# A helical minibinder against a green algal peptidylprolyl isomerase

The target, a peptidylprolyl isomerase from Chlorophyta, possibly a single domain of it: MRVQPGDLVAVHYDVLDDDGSVIESSREKDQPVEFESGVGNVVGNPIFQGFDDAVQGLGIGERTSLEAEGPEWTKDLMFVVPREHPEIQRLEGRYKSTGGPQEGKIVELSNGGIALIAKIDEKQVVLDANHMLAGKKIKFELEVLDILRGNVPGGGMVV

The starting binder, 82 residues long: DFRRALRRIVREALDEGDGGGYIGFLLPLLALLARYADEIEEIRDEISEVKEEILEVDPELARFFDQEVKDAAEKIKRRRQQ

The predicted pose of the binder on its target:
């Protein structure tokens, strides 16, 4: 039995950063991920599509690797805001109980957006709205643990 | 039912403990958005409500959620115009 579109696939994965560091491991948490094969192209997500492509045709117990790139990092998503700007004053009020805006803190902006405070000093705040994975090349090592034939007559193994 | 499926995915991600796995959250989330692609504008308010709930307990997950949903919704909308 080998993975085909429509199957529910369970995998263990390790996620490696550019420098080879393990960022996330399903094995360490004993929490394999399950996903439906064949749906990644609708949302256009490179990681989902990468997993789906990499497991196609694999059997239970087989292993593979893939690389995916995060979105392009862009300076256009870095915002330098003067410390006196009303938005910064709002953040100081909203986050007062946790020490106000601080470097490394994730904050919600008045427009509902979520940004990271990349830098803050007495003159300005730098807000980073880039994707968490922007500019990163991410390596995955996968192992297929189980395959459940999706929506087939009988709900079992079918050729 | 989008609301129920989304909240289950989020609850499971939050229950995996501190620093939960982003990939284990991402794949079910994207599959759900793909299933509801034709209704992507109609589910916006429920997505926003769930974002606020995540933000209260796990700001890094909320940031990741917000980014991935916005990107997927934009790509879904582009495909529907084709």
């Amino acid at each position: 039995m080998r993975v085909q579109p429509g199957d529910l696939v369970a995998v263990h994965y390790d996620v490696l950063d550019d420098d080879g560091s393990v960022i996330e491991s399903s094995r360490e948490k004993d929490q394999p991920v399950e996903f439906e094969s064949g749906v990644g192209n609708v949302v256009g997500n490179p990681i989902f599509q990468g997993f789906d492509d990499a497991v196609q045709g694999l059997g239970i117990g087989e292993r593979t690797s893939l690389e995916a790139e995060g979105p392009e990092w862009t300076k256009d998503l870095m915002f330098v805001v003067p410390r006196e700007h009303p938005e910064i004053q709002r953040l100081e009020g909203r986050y007062k109980s946790t020490g106000g805006p601080q470097e490394g803190k994730i904050v919600e902006l008045s427009n509902g957006g979520i940004a990271l405070i990349a830098k803050i000093d007495e003159k300005q705040v730098v807000l980073d709205a880039n994707h968490m994975l922007a500019g990163k090349k991410i390596k995955f090592e996968l192992e297929v643990l189980d395959i459940l034939r999706g929506n087939v007559p009988g709900g079992g193994m079918v050729v | 039912d989008f609301r129920r499926a989304l909240r289950r995915i989020v609850r499971e991600a939050l229950d995996e403990g501190d620093g939960g796995g982003y990939i284990g959250f991402l794949l079910p989330l994207l599959a759900l958005l793909a299933r509801y692609a034709d209704e992507i504008e109609e589910i916006r308010d429920e997505i926003s409500e769930v974002k606020e709930e995540i933000l209260e307990v796990d700001p890094e997950l909320a940031r990741f959620f917000d980014q991935e949903v916005k990107d997927a919704a934009e790509k879904i909308k582009r495909r529907r115009q084709q």

The site centred on a hydrophobic patch formed by target Y13, V15, V33, I47, F48, F51 and F140, which met the binder's second helix. The third helix ran from target I106 and I114, past the loop carrying N130, H131 and M132, to V42, V43 and G44. All structures and binding effects described here were computed rather than measured, and may be mistaken.

Each variant was made from the incumbent, the best design so far, and compared with it. Mutations always refer to the binder.

## The third helix and the hydrophobic patch

The first variant was K70→Y + K75→L. Binder K70 had only grazed target G113, while K75 lay against target V43 and G44 and hydrogen-bonded to the G44 backbone. The pair was predicted to weaken binding. Y70 found no lasting partner, and L75, whose side chain cannot donate a hydrogen bond, hardly reached the target. Lysine's length and polar tip may have suited this edge better.

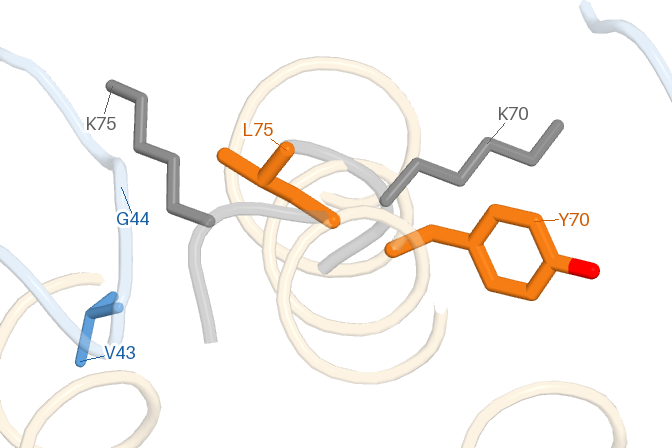
K75→L + K70→Y near target V43 and G44, with the old binder laid onto the new pose, old side chains gray, new ones orange and target residues blue. In every panel, a dashed line is a polar contact in that particular model; the discussion ignores those that don't recur across predictions.

A37→I + R63→Y + K75→I altered an alanine that brushed target V42, the same lysine, and an arginine that spanned target I106, I114, L116 and M132 while bonding to the N130 backbone. Predicted binding was weaker. Y63 kept the hydrogen bond but lost I106 and L116, I75 retained only G44, and I37 added nothing. A rigid ring probably followed this surface less well than a flexible arginine.

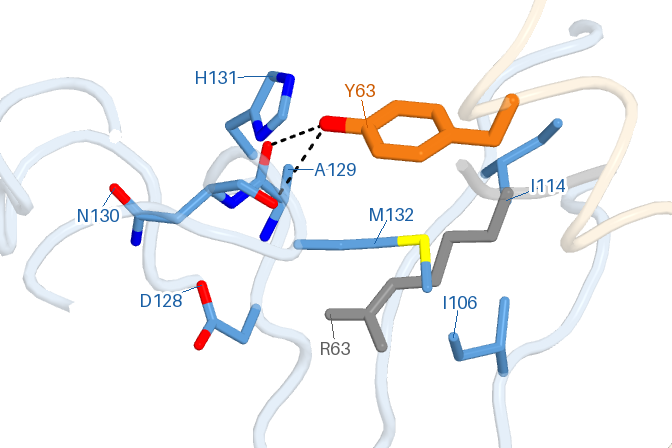
R63→Y with target I106, I114, N130 and M132.

In K51→T + P59→I + Q67→N, the lysine had bonded to the backbone of target G112 and rested on I114, the proline had touched target I106, and the glutamine had bonded to the backbone of target N130 and M132. A predicted loss followed. I59 spread onto target V107 and E108, but the shorter T51 and N67 gave up their hydrogen bonds, which may have outweighed the added packing.

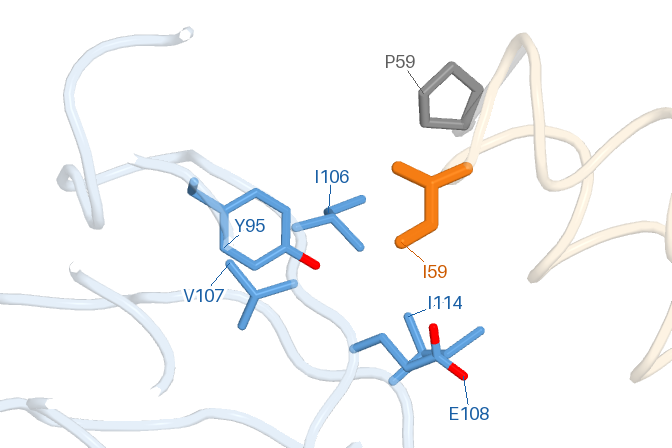
P59→I with target I106, V107 and E108.

Y22→H + L30→F + A37→F changed the second helix, where Y22 had met target E24 and M132, L30 had contacted target N45 and F48, and A37 had skimmed target V42. The predicted loss was large. No reliable bound arrangement emerged, so the cause could not be traced, although the two phenylalanines may have crowded the interface.

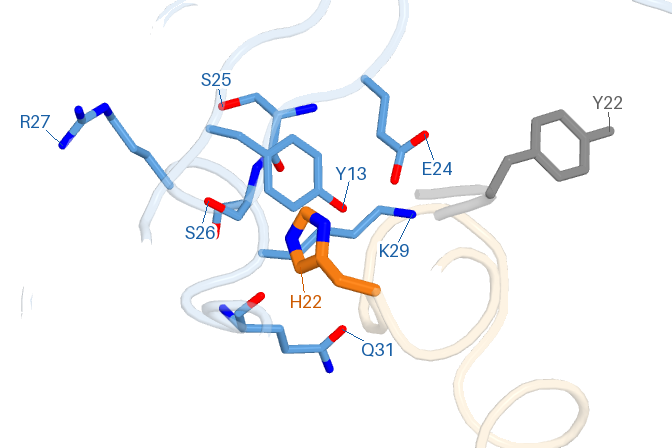
Y22→H, laid onto the incumbent's pose, near target Y13, E24 and Q31.

L27→W + R63→E + Q67→V replaced a leucine seated on target V33, F48 and F51, along with the arginine and glutamine that gripped the target's N130 loop. This was predicted to weaken binding. W27 reached target E34, F35 and M157 but left F51, suggesting that the indole sat outside the leucine's niche. E63 lost I106 and L116, and neither it nor V67 bonded to N130.

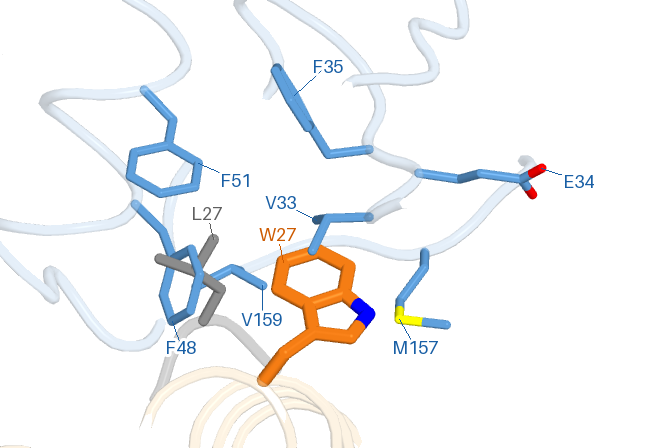
L27→W with target V33, F35, F48, F51 and M157.

G24→H + Q67→N paired the same glutamine substitution with a change at a glycine whose backbone bonded to target Y13. Predicted binding was essentially unchanged, and the starting design remained the incumbent. H24 lay against target Y13, Q31 and V33 and bonded to the Q31 and P32 backbone, while N67 kept the bond to M132 but not N130. Gains and losses may have cancelled.

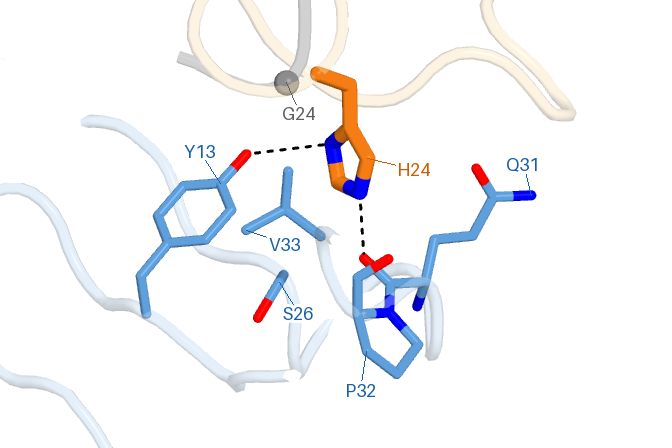
G24→H with target Y13, Q31, P32 and V33.

## The flanks at target Q31, I114 and H131

Before E12→R + D66→Y, the glutamate had no stable partner and the aspartate sat against target I114. The variant was predicted to strengthen binding and became the incumbent. R12 reached target Q31, and Y66 covered G113 as well as I114, a surface that plausibly suited a ring better than a carboxylate. Salt bridges also appeared from binder K51 and E52 to target E108 and R94, respectively. Neither mutation could be credited alone.

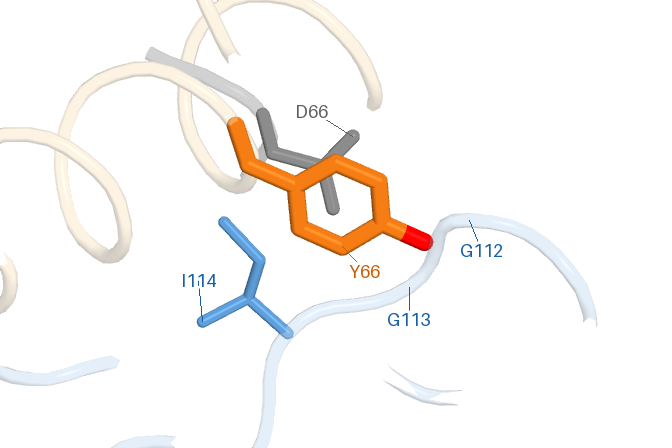
D66→Y with target G112, G113 and I114.

L30→N + F64→L + Q67→N came next. The leucine had by then been touching target V43, N45 and F48, the phenylalanine target H131 and M132, and the glutamine the same loop. There was a predicted gain, and all three were carried forward. N30 kept only F48, L64 made glancing contact, and N67 held H131 and the M132 backbone. These thinner contacts did not explain the gain, though smaller side chains may have let the binder settle, since its L27 and A31 now reached target F35 and E36.

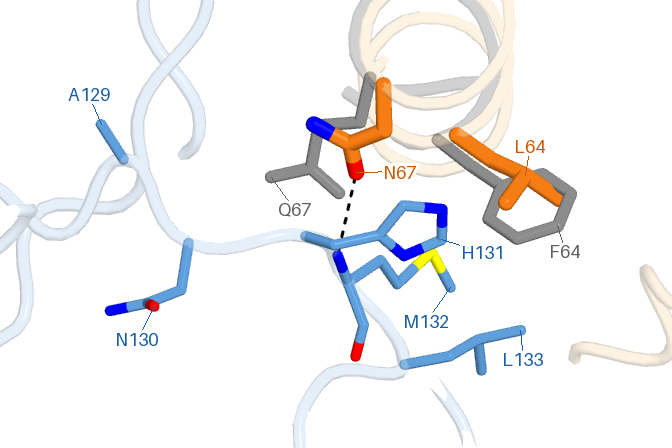
Q67→N + F64→L with target N130, H131, M132 and L133.

## Around target I47 and E108

L26→M + K51→H exchanged a leucine on target I47 and F48 and the lysine that linked target E108, G112 and I114. Predicted binding was much weaker. M26 kept the leucine's partners and added target N45, but binder Y22, R63 and N67 all lost contacts with target M132. H51 merely brushed I114. Both the missing salt bridge and a shift around the methionine could have contributed.

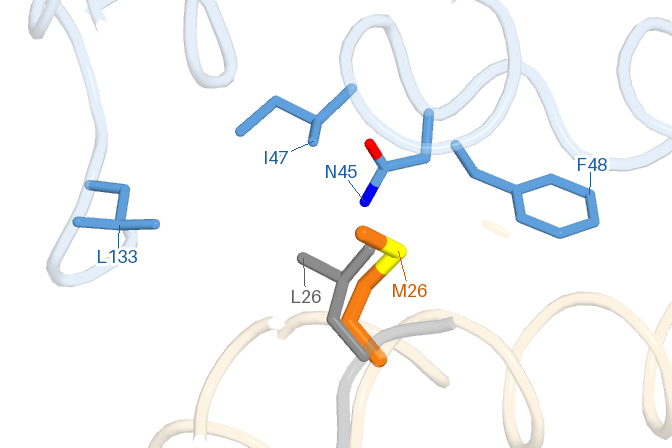
L26→M with target N45, I47, F48 and L133.

Y22→L + K51→A + D71→T involved that lysine again, the tyrosine on target E24 and M132, and an aspartate just within reach of target P71 and H131. The outcome was a predicted loss. L22 preserved the backbone bond to E24 but left M132, and A51 scarcely touched I114. T71 picked up target G44, apparently too little to compensate.

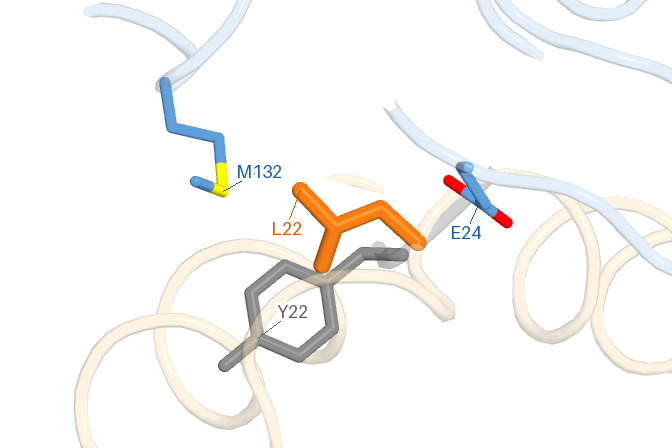
Y22→L with target E24 and M132.

In G24→H + I40→L, the glycine's backbone had bonded to target Y13 and E24, and the isoleucine had no regular contact. Predicted binding hardly moved. H24 bonded to both target residues and L40 stayed clear of the target, but neighbouring binder I23 lost V15 and E24. The histidine again seemed to trade contacts without adding strength.

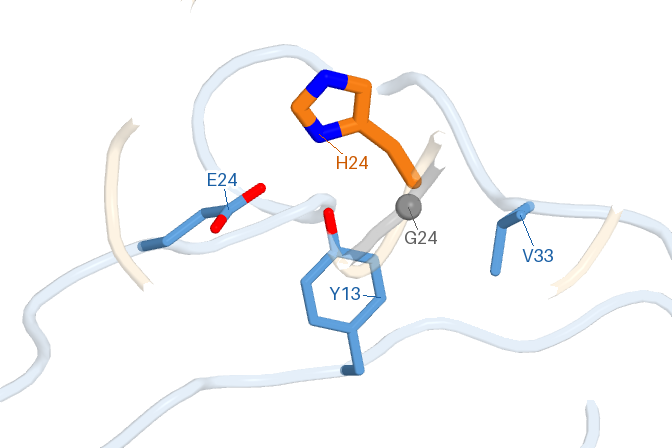
G24→H with target Y13, E24 and V33.

## The rim beside target V43 and N45

R12→L + L64→K + D71→Y removed an arginine that bonded to the backbone of target Q31 and P32, plus two residues lightly touching target H131. The combination was predicted to weaken binding. Y71 packed against target N45, P46 and P71, and K64 against M132, but L12 barely met Q31, and binder R63 lost its bond to target N130. The new packing may not have repaid the lost hydrogen bonds.

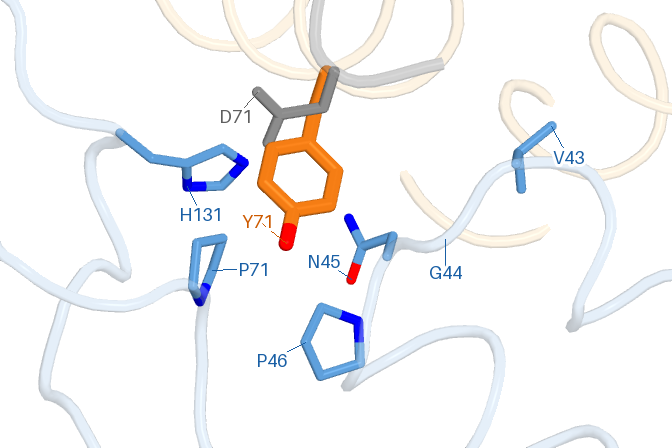
D71→Y with target N45, P46 and P71.

For R35→P + Y66→F + E68→A, the original partners were target E36, faintly, for the arginine, target G113 and I114 for the tyrosine, and target N45 and H131, through hydrogen bonds, for the glutamate. Binding was predicted to weaken sharply. F66 packed as the tyrosine had, whereas A68 and P35 lost touch with the target. Likely causes were the missing carboxylate and a proline distorting the second helix, whose A31 and A34 also lost contacts.

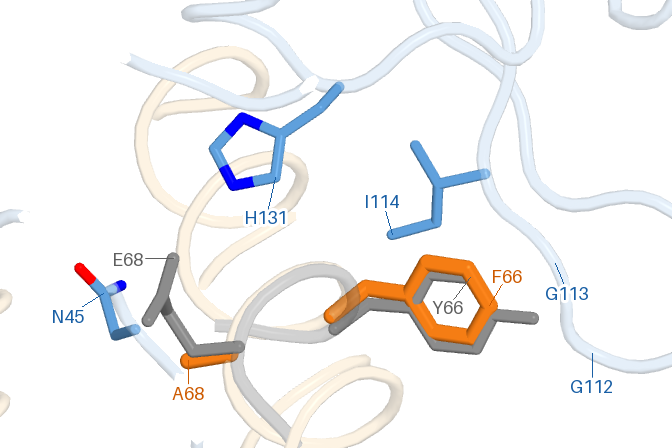
Y66→F + E68→A with target N45, G113, I114 and H131.

R12→V + K51→L + K75→N took away the arginine at target Q31 and P32, the lysine at target E108, and the lysine then resting on target V42 and V43. No clear change in binding was predicted, so the incumbent stayed. V12 and L51 made no sustained contact, but N75 bonded to the backbone of target N41 and V42, and binder L55 reached target I114. These contacts may have compensated, and neither R12 nor K51 appeared indispensable.

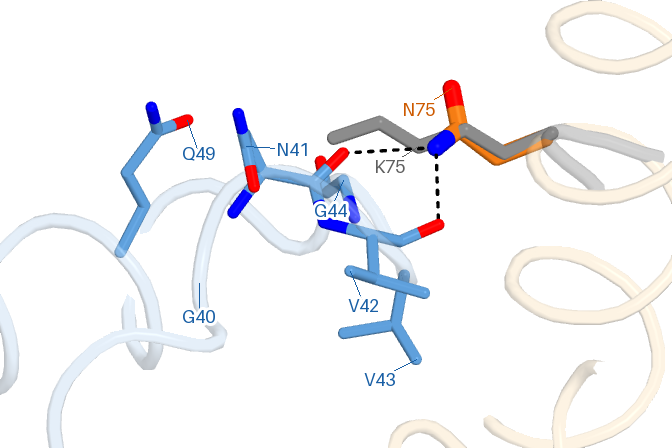
K75→N with target N41, V42 and V43.

## The core and its borders

L26→W + A62→L enlarged the leucine on target I47 and F48 and an alanine that grazed target I114. A large predicted loss resulted. W26 added target F51 and L62 packed against I114, so the contacts offered little explanation. The extra bulk may have strained an already close fit.

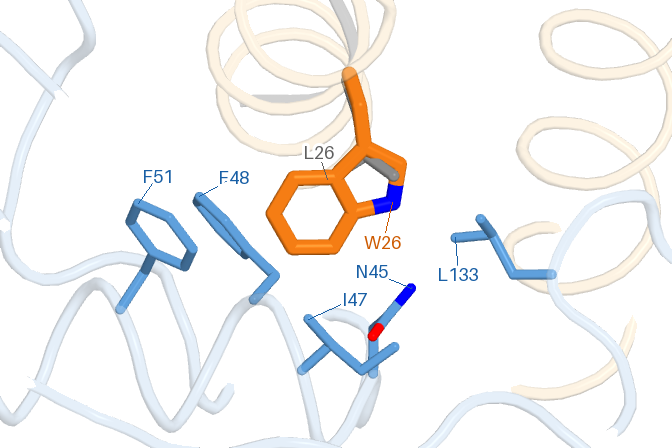
L26→W with target I47, F48 and F51.

L26→H + L33→R + N67→Y changed that leucine, another at the margin of target V43, and the asparagine at target H131 and M132. Predicted binding was far weaker. The model gave no dependable placement for the binder. A polar ring on the hydrophobic patch was one plausible cause, but either other mutation could have mattered.

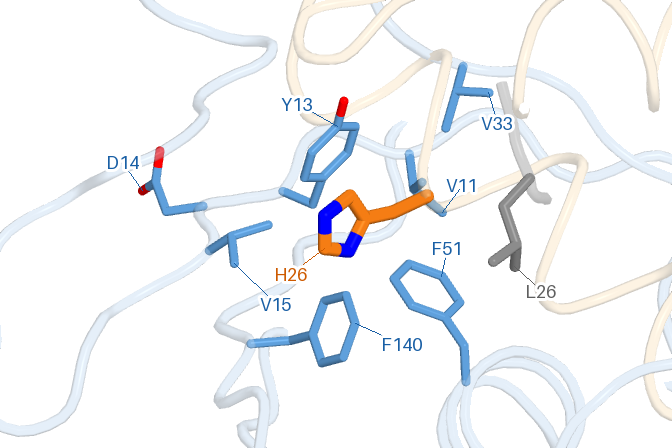
L26→H, laid onto the incumbent's pose, near target Y13, V33 and F51.

P28→T + I40→L + E68→D replaced a proline on target V33, the isoleucine that lacked a partner, and the glutamate bonded to target N45 and H131. Predicted binding was stronger, making this the incumbent. D68 kept both hydrogen bonds with a shorter, less mobile side chain, which might lower the cost of ordering it. T28 only skimmed V33 but may have relaxed the helix. L40 again stayed off the target, and no single mutation was shown to be responsible.

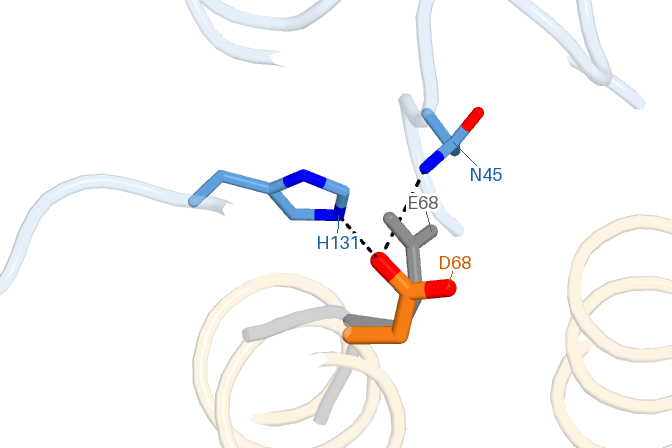
E68→D with target N45 and H131.

A34→W + R63→G acted on an alanine tucked against target V39 and V42 and the arginine across target I106, I114, L116 and N130. This was predicted to weaken binding greatly. W34 touched V39 and G40 but left V42, and G63 kept only a trace of contact with I114. Glycine probably both emptied that surface and loosened the helix.

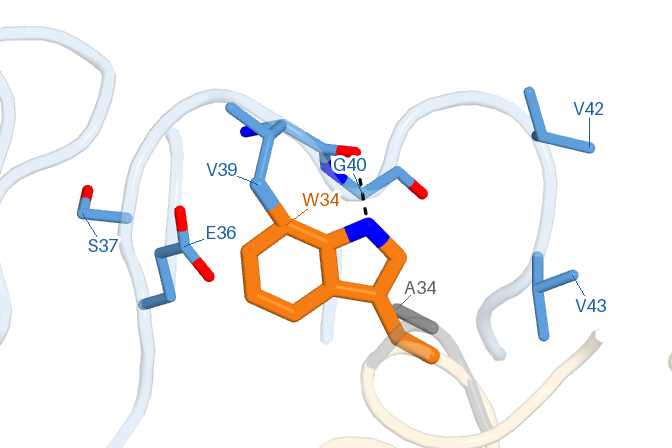
A34→W with target V39, G40 and V42.

## What the target asked of a binder

The best design carried E12→R + P28→T + L30→N + I40→L + F64→L + D66→Y + Q67→N + E68→D. Its modelled interface was confident, and its predicted binding was far stronger than at the start.

Its sequence: DFRRALRRIVRRALDEGDGGGYIGFLLTLNALLARYADELEEIRDEISEVKEEILEVDPELARLFYNDVKDAAEKIKRRRQQ

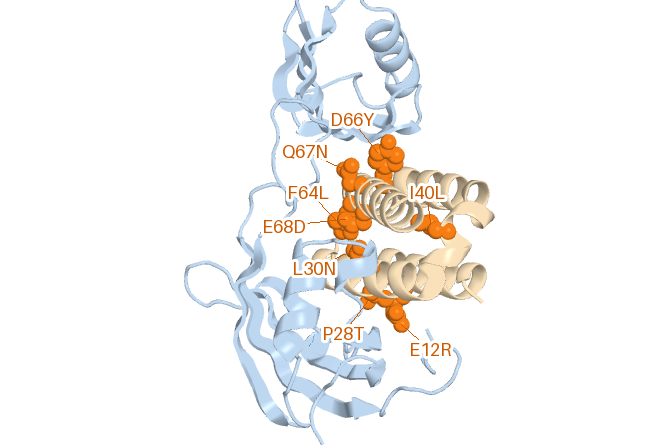
The final complex, with the target pale blue, the binder pale orange and side chains that differ from the start as orange spheres.

The predictions favored an aliphatic core, with binder I23 on target Y13, V15 and F140, L26 on I47, and L27 on V33, F48 and F51. Binder I23 was never varied, but every variant replacing L26 carried a large predicted loss. Small or modest side chains suited binder positions 30 and 34, and a tyrosine at 22 covered target M132.

Around that core, the predictions favored a long arginine at binder position 63 over target I106, I114 and L116, a ring at 66 over G113 and I114, an amide at 67 beside H131, and a carboxylate at 68 between N45 and H131. Binder position 75 fared better with a hydrogen-bond donor facing the target backbone, while R12 and K51 appeared more replaceable.

The predictions argued against new bulky rings at binder positions 26, 27, 30 and 34, and against proline at 35 or glycine at 63. Because mutations always came in groups, each preference remained an inference. Added contacts alone were a poor guide to predicted binding.